Scientist: The target is a DUF5511 family protein from the Terrabacteria group.

Target sequence: MSKESAGNLYFIEFVDVSKQSIHLWDFIDNKKSIYIGTPEEIKFYNAAFEEAMEYNIYLFVEYDTDNKSIVH

Starting nanobody, numbered sequentially along the chain: QVQLQESGGGLVQAGGSLRLSCAASGRTFSIYYMGWFRQAPGKEREFVAAVRWIDGKTYYADSVKGRFTISRDNAKNTVFLQMNSLKPEDTAVYYCAGFVLVSSSGYSVLYLYWGKGTQVTVSS

Folding the sequences together gives this model.
Amino acid sequence: MSKESAGNLYFIEFVDVSKQSIHLWDFIDNKKSIYIGTPEEIKFYNAAFEEAMEYNIYLFVEYDTDNKSIVH
Amino acid sequence: QVQLQESGGGLVQAGGSLRLSCAASGRTFSIYYMGWFRQAPGKEREFVAAVRWIDGKTYYADSVKGRFTISRDNAKNTVFLQMNSLKPEDTAVYYCAGFVLVSSSGYSVLYLYWGKGTQVTVSS
């Protein structure tokens, strides 16, 4: 993906399956965003988040604030 | 699997400098960012600095901007943290961090891994 239009590194604070959302925090720039995803996408991130919580691992995504999308 | 080994910690007077190093080994091709976190006694680990591997873009916590510089050795999976104008508040265990890409079904997420840490103590 394009680096110039790619987002910053965002911490996954939590995943809210009921609202199909991922709560993201760019603690470097202190910006917060809420990403709304498809059920399949949320299922993936929720599984990763639950595993991360079990092993005390922090999760991040590259998030493009201009396009409101997770960079893959 | 990635292994991270920190070095360079120690005791230094306020106003002084230290240079930390971290070498990554193992499945290093999955590392997309490397950086540093720190943890003072009784506090949560906090972000310090990171470098994005593909283009070398750097990121800093506000508390260290202008005093700390993260850099990398392009030929090796090694990052450095140059810490200048040190304050007693910088006293902490410093952990090297690797951000490892995990992908499945077209989705991806970065897992943060870190080493055993190196102690930095800044005396007044």
């Amino acid at each position: 993906m394009s680096k110039e239009s790619a987002g910053n590194l965002y911490f996954i604070e939590f995943v809210d399956v009921s609202k199909q959302s991922i709560h993201l925090w760019d603690f470097i720039d202190n910006k917060k965003s809420i990403y709304i995803g498809t059920p399949e996408e949320i299922k993936f991130y929720n599984a990763a988040f639950e595993e991360a919580m079990e092993y005390n691992i922090y999760l991040f995504v590259e998030y493009d604030t201009d396009n409101k999308s997770i960079v893959h | 699997q990635v292994q991270l080994q920190e070095s360079g910690g120690g005791l230094v007077q306020a106003g002084g400098s230290l240079r930390l190093s971290c070498a990554a080994s193992g499945r290093t091709f999955s590392i997309y960012y490397m950086g540093w976190f720190r943890q003072a006694p009784g506090k949560e680990r906090e972000f310090v600095a990171a470098v994005r591997w593909i283009d070398g873009k750097t990121y800093y916590a506000d508390s260290v901007k202008g005093r700390f510089t993260i850099s990398r050795d392009n030929a090796k999976n090694t990052v450095f943290l140059q810490m200048n104008s040190l304050k007693p508040e910088d006293t902490a265990v410093y952990y090297c961090a690797g951000f490892v890409l995990v992908s499945s079904s077209g989705y991806s997420v970065l897992y943060l891994y870190w080493g055993k840490g190196t102690q930095v103590t800044v005396s007044s």

Colleague: All the structures and binding effects we discuss come from computation, not measurement.

Scientist: The starting nanobody is our reference until a mutant beats it. What does G56D do? Gly56, in CDR2, has no stable contact with the target.

Colleague: It is predicted to be neutral. Asp56 makes no lasting contact either, so its charge probably goes unnoticed.

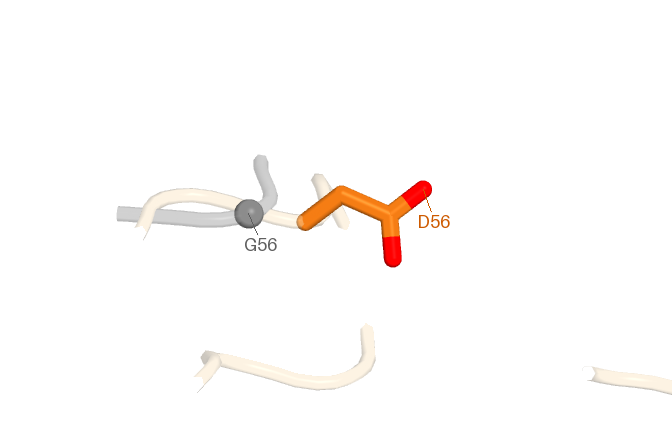
Close-up of G56D, with no target residue near enough to draw; close-ups show old side chains in gray, new ones in orange and target residues in blue. In every panel, a dashed line is a polar contact in that particular model; the discussion ignores those that don't recur across predictions.

Scientist: And I54L/S104D? Ile54 in CDR2 has no regular partner, while Ser104 in CDR3 rests against target Phe44.

Colleague: Predicted binding is essentially unchanged. Leu54 stays clear of the target, and Asp104 keeps the Phe44 contact.

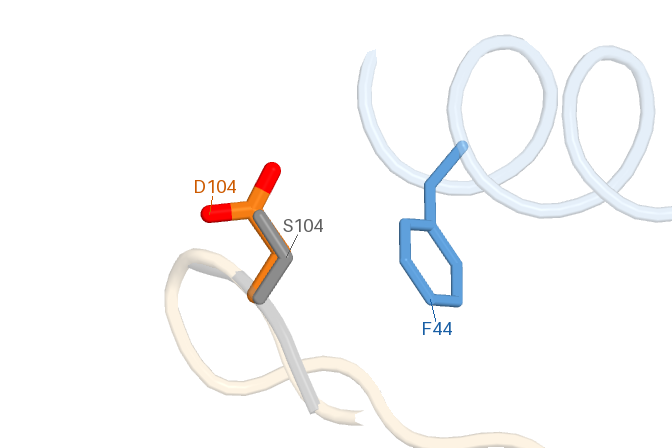
S104D beside target Phe44.

Scientist: Take Y33Q/Y107H/V109P/L112H. Tyr33 in CDR1 touches target Leu9 and hydrogen-bonds to Glu62. In CDR3, Tyr107 lies against target Glu40, Glu41, Phe44 and His72, and Val109 against Phe44, Tyr45 and Leu59. Leu112 pairs backbones with target Tyr58 and touches its ring and Phe60.

Colleague: That is expected to reduce affinity sharply. No reliable bound structure emerges. Proline may distort CDR3 while the polar replacements weaken packing, but no single edit can be blamed.

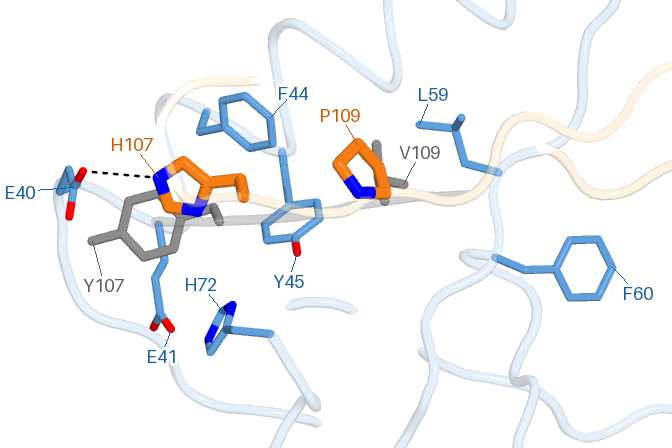
V109P and Y107H with target Glu40, Glu41, Phe44, Tyr45, Leu59, Phe60 and His72.

Scientist: What about Y59H/F99V/L110G/L112D? Binder Tyr59 in CDR2 has no stable contact. In CDR3, Phe99 touches target Leu9 and Phe60, Leu110 both packs and pairs backbones with Phe60, and Leu112 covers Tyr58 and Phe60.

Colleague: The mutant is predicted to be strongly deleterious. His59 reaches target Ile28 and Val99 keeps its partners, but Gly110 retains only the backbone bond, and Asp112 puts a charge against the target's aromatic rings. Binder Tyr33 also lets go of target Glu62. Poorer hydrophobic cover of Phe60 is a plausible cause.

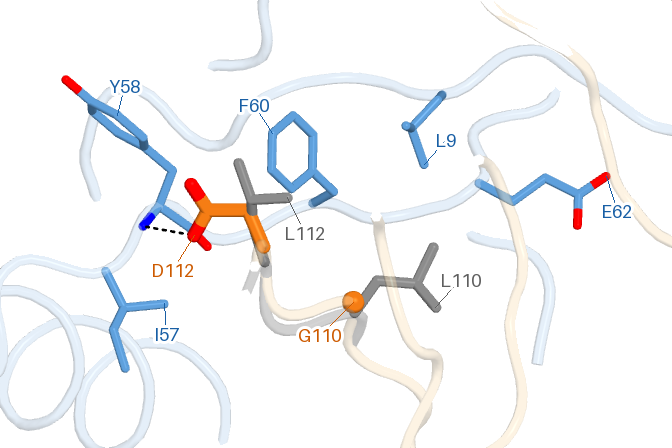
L112D and L110G with target Leu9, Ile57, Tyr58, Phe60 and Glu62.

Scientist: How does Y107N fare? Tyr107 spans the target helix at Glu40, Glu41 and Phe44, and reaches His72.

Colleague: Predicted binding is about the same. Asn107 keeps only target Glu41 and Phe44, which suggests the ring's extra reach adds little.

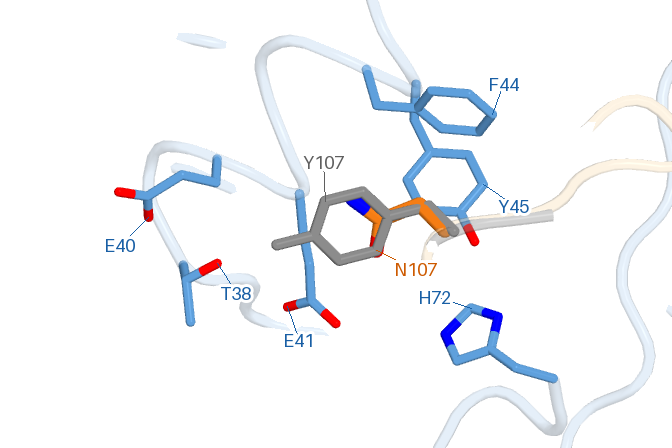
Y107N with target Thr38, Glu40, Glu41, Phe44, Tyr45 and His72.

Scientist: Consider Y33F/Y107F/Y111V/L112K. Tyr33 bonds to target Glu62, Tyr107 lies on the helix, and Leu112 on Tyr58 and Phe60. Tyr111 in CDR3 touches target Ile57 and Leu59 and hydrogen-bonds to Glu51.

Colleague: Predicted binding is greatly reduced, and the model finds no convincing placement. Since position 107 tolerates asparagine, I suspect the other edits, which remove hydrogen-bonding hydroxyls, shrink residue 111 and charge residue 112.

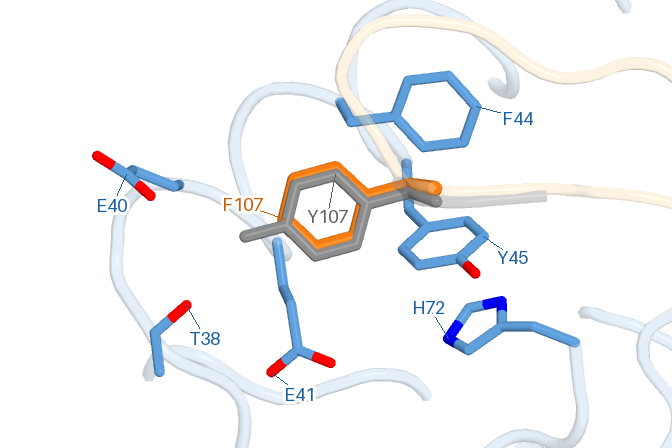
Y107F with target Thr38, Glu40, Glu41, Phe44, Tyr45 and His72.

Scientist: And V102I, where the CDR3 valine only grazes target Phe44?

Colleague: It is predicted to be neutral. Ile102 is just as peripheral, so the added methyl apparently finds nothing to fill.

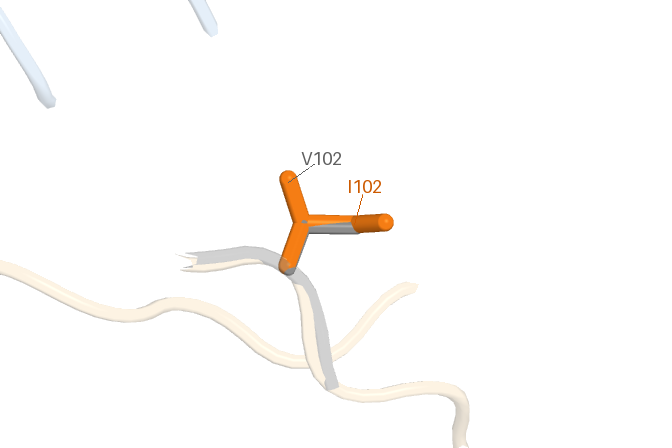
V102I, with no target residue close enough to draw.

Scientist: What happens with Y32R/L112S? Tyr32 in CDR1 has no consistent partner, and Leu112 sits on target Tyr58 and Phe60.

Colleague: The pair is expected to enhance affinity and becomes the reference. Arg32 forms a salt bridge with target Glu62. Ser112 keeps the backbone pairing and the Phe60 contact, and adds a hydrogen bond to the Tyr58 backbone, though it and binder Trp114 stop packing on that residue. The charge pair is an attractive explanation, but the edits come together.

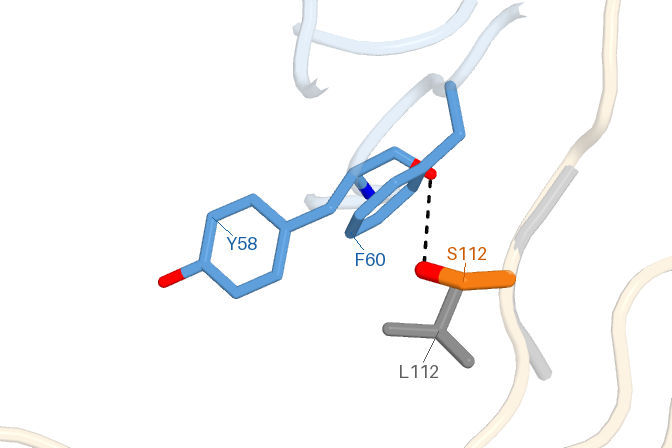
L112S with target Tyr58 and Phe60.

Scientist: From there, what about G106L/L110N? Gly106 in CDR3 brushes target His72, and Leu110 lies on Phe60.

Colleague: Predicted binding is markedly reduced. Leu106 remains marginal. Asn110 adds a hydrogen bond to the target's Phe60 backbone, but binder Arg32 loses its salt bridge. An amide may cover an aromatic ring poorly, or losing glycine may strain the loop.

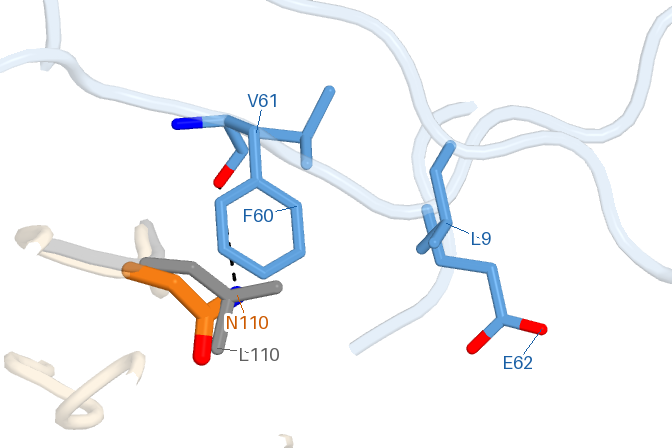
L110N with target Leu9, Phe60, Val61 and Glu62.

Scientist: And S108M? This CDR3 serine hydrogen-bonds through its backbone to target Tyr45 and His72.

Colleague: It is predicted to be deleterious. Met108 keeps the Tyr45 bond but trades the His72 bond for packing. The long side chain may keep the backbone from settling close.

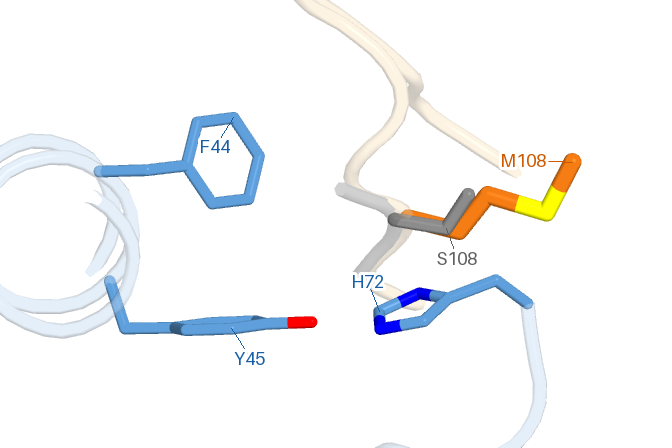
S108M with target Phe44, Tyr45 and His72.

Scientist: Does S104G matter, given that Ser104 touches target Phe44?

Colleague: Predicted binding is practically unchanged. Gly104 hardly reaches Phe44, while binder Tyr107 picks up target Tyr45. The serine side chain seems dispensable.

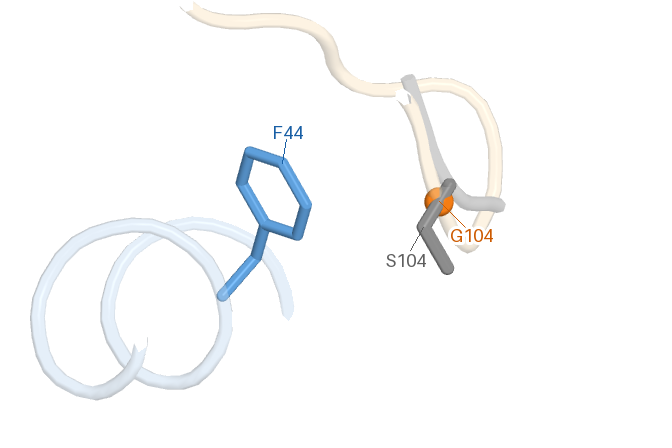
S104G beside target Phe44.

Scientist: What about R32N, at the arginine paired with target Glu62?

Colleague: That is expected to reduce affinity. Shorter and uncharged, Asn32 makes no stable contact, which supports a real contribution from the salt bridge in the model.

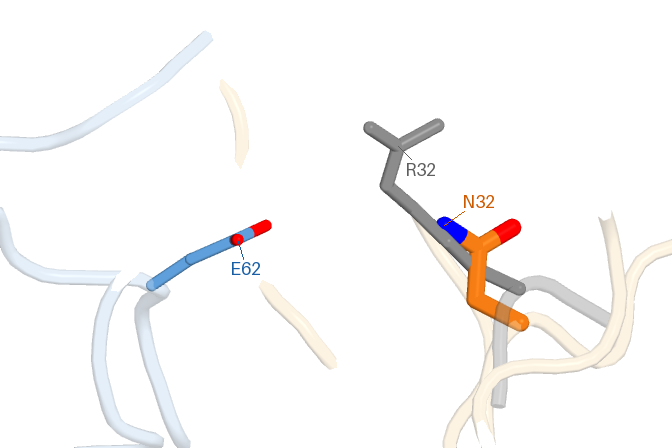
R32N with target Glu62.

Scientist: Take G106V/Y107H/Y111M/Y113F, all in CDR3. Gly106 and Tyr113 skim target His72 and Ile57, respectively. Tyr107 lies on the helix, and Tyr111 engages target Glu51, Ile57 and Leu59.

Colleague: It is predicted to be severely deleterious. Val106 stays marginal and Phe113 has no steady contact. His107 keeps only target Glu41 and Phe44, and Met111 only Ile57. Asn107 showed a similar retreat without a predicted cost, so positions 111 and 106 are likelier culprits.

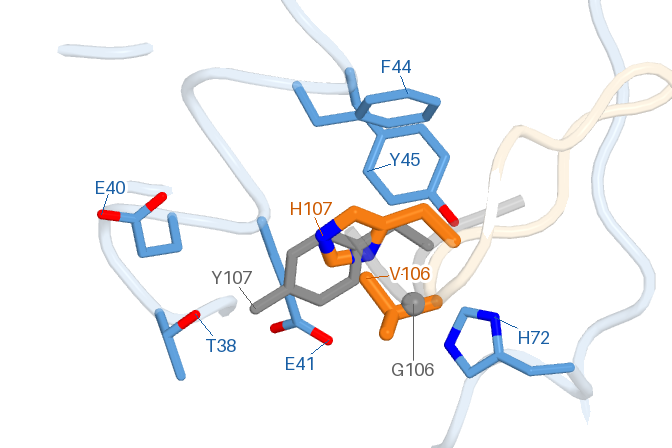
Y107H and G106V with target Thr38, Glu40, Glu41, Phe44, Tyr45 and His72.

Scientist: How about F29S/Y33I/S105G/S108T? Phe29 in CDR1 has no stable contact, and Ser105 in CDR3 grazes target Glu40. Tyr33 meets target Leu9 and Glu62, and Ser108 bonds to Tyr45 and His72.

Colleague: Predicted binding is reduced. Ser29 and Gly105 make no lasting contact. Thr108 adds hydrogen bonds to target His72 and the Val71 backbone, and binder Arg52 gains a salt bridge to Glu62. Ile33 still packs but cannot hydrogen-bond to Glu62. That loss, or weaker internal support for CDR1 without Phe29, may outweigh the gains.

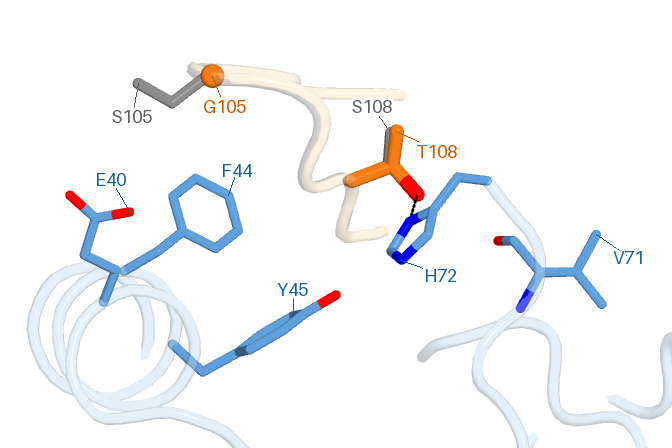
S108T and S105G with target Glu40, Phe44, Tyr45, Val71 and His72.

Scientist: And F99Y? In the reference, Phe99 sits against target Phe60.

Colleague: It is expected to reduce affinity substantially. Yet Tyr99 touches both target Leu9 and Phe60, and binder Ser112 and Trp114 gain packing on Tyr58. The contacts don't explain the result; perhaps the hydroxyl is buried without a partner.

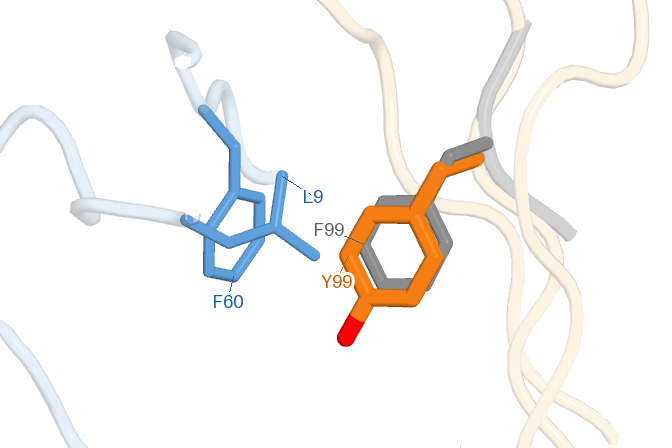
F99Y with target Leu9 and Phe60.

Scientist: What does V109A do? Val109 nestles among target Phe44, Tyr45 and Leu59.

Colleague: It is predicted to be deleterious. Ala109 loses Phe44 and probably underfills this hydrophobic hollow, despite contacts gained elsewhere.

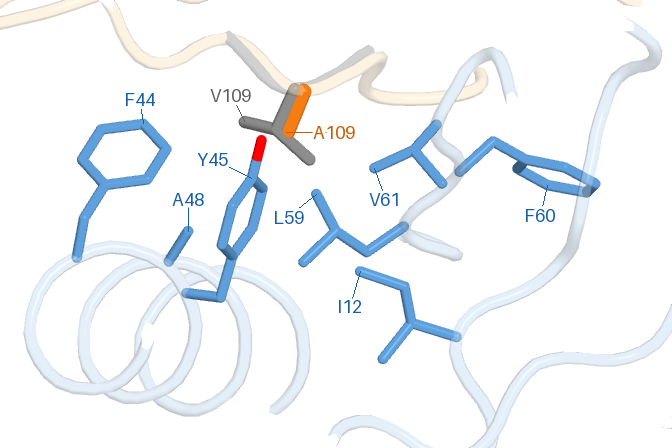
V109A with target Ile12, Phe44, Tyr45, Ala48, Leu59, Phe60 and Val61.

Scientist: Consider L101A/S104G/S108T/S112L. Leu101 in CDR3 has no regular partner. Ser104 touches target Phe44, Ser108 bonds to Tyr45 and His72, and Ser112 bonds to Tyr58 and touches Phe60.

Colleague: Predicted binding is improved, making this the reference. Ala101 and Gly104 have little or no contact. Thr108 preserves its backbone bonds while packing on target His72, and the restored Leu112 packs on Tyr58, as does binder Trp114. Closer packing may be responsible, though the credit can't be divided.

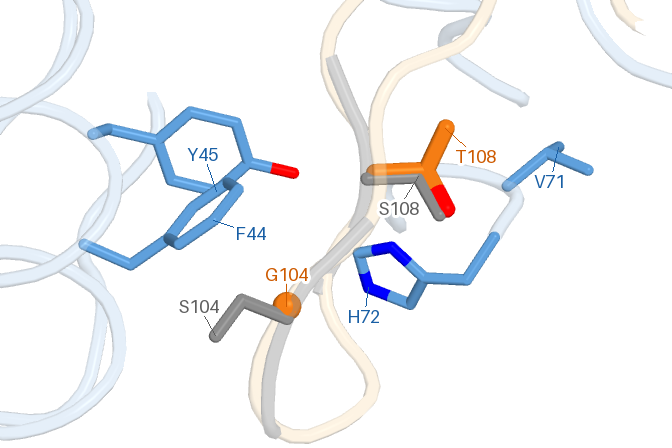
S108T and S104G with target Phe44, Tyr45, Val71 and His72.

Scientist: And L112I? Leu112 again pairs backbones with target Tyr58 and packs on it and Phe60.

Colleague: It is predicted to be beneficial and is carried forward. Ile112 keeps only Phe60, and binder Tyr33 and Tyr111 lose their hydrogen bonds to target Glu62 and Glu51. Meanwhile, binder Arg32 and Leu110 pack on Glu62, and binder Tyr59 bonds to target Asn8. The branched side chain may reseat the loop, but these trades don't clearly explain the gain.

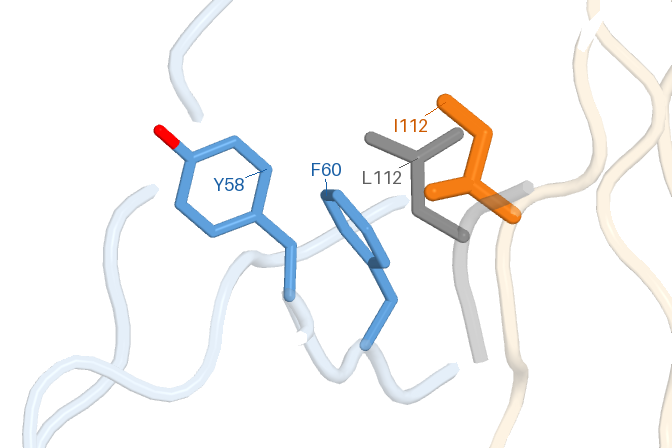
L112I with target Tyr58 and Phe60.

Scientist: What about I54H/Y107T/L110N/Y111I? Ile54 now brushes target Glu4, and Tyr107 spans the helix and His72. Leu110 touches target Phe60 and Glu62, and Tyr111 touches Ile57 and Leu59.

Colleague: Predicted binding is heavily reduced, and the nanobody shifts on the target. His54 has no stable contact, Thr107 keeps only target Phe44, and Ile111 only Ile57. Asn110 again bonds to the Phe60 backbone but leaves Glu62. Thinner packing along CDR3 is the likely cause.

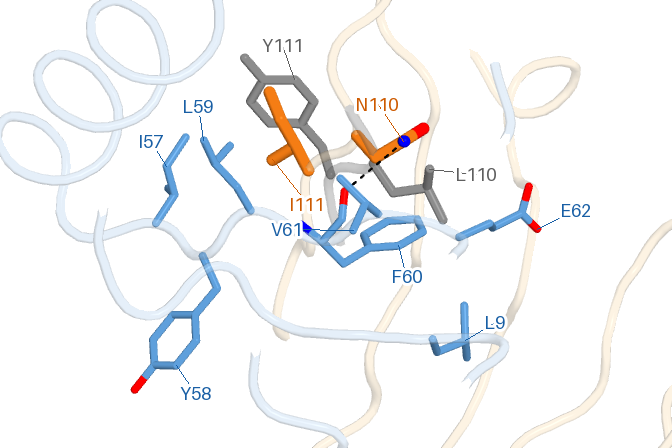
L110N and Y111I with target Leu9, Ile57, Tyr58, Leu59, Phe60, Val61 and Glu62.

Scientist: Which design comes out best overall?

Colleague: The one carrying Y32R/L101A/S104G/S108T/L112I. Its interface is confidently modelled, and its predicted binding is greatly improved over the start.

Final sequence: QVQLQESGGGLVQAGGSLRLSCAASGRTFSIRYMGWFRQAPGKEREFVAAVRWIDGKTYYADSVKGRFTISRDNAKNTVFLQMNSLKPEDTAVYYCAGFVAVSGSGYTVLYIYWGKGTQVTVSS

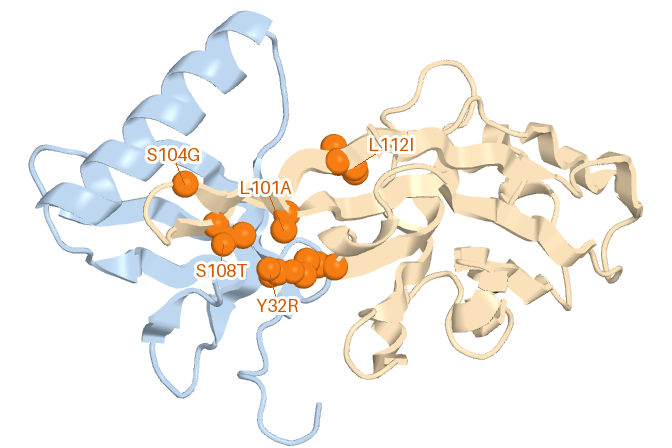
The final complex, with the target pale blue, the binder pale orange and side chains that differ from the start as orange spheres.

Scientist: So what does this target want from a binder?

Colleague: The predictions favor a CDR3 that pairs backbones with the target strand at Phe60 and covers the hydrophobic surface around it. On the binder, that means phenylalanine at 99, valine rather than alanine at 109, and isoleucine at 112. Leu110 and Tyr111 also look worth keeping: every mutant replacing either fares much worse, though always with other edits present. Position 108 suits a small serine or threonine that keeps its backbone bonds to target Tyr45 and His72.

They also favor arginine at 32 to meet target Glu62, with binder Tyr33 beside it on target Leu9. The framework's Phe37 and Phe47 rest on target Phe27 but are never varied. Binder positions 54, 56, 102 and 104 tolerate the edits tried, and 107 accepts asparagine.

Avoid a hydroxyl on the ring at 99, a long side chain at 108 and loss of the charge at 32. More tentatively, avoid charges at 112 and bulk at 106. Extra hydrogen bonds or contacts alone do not ensure better predicted binding.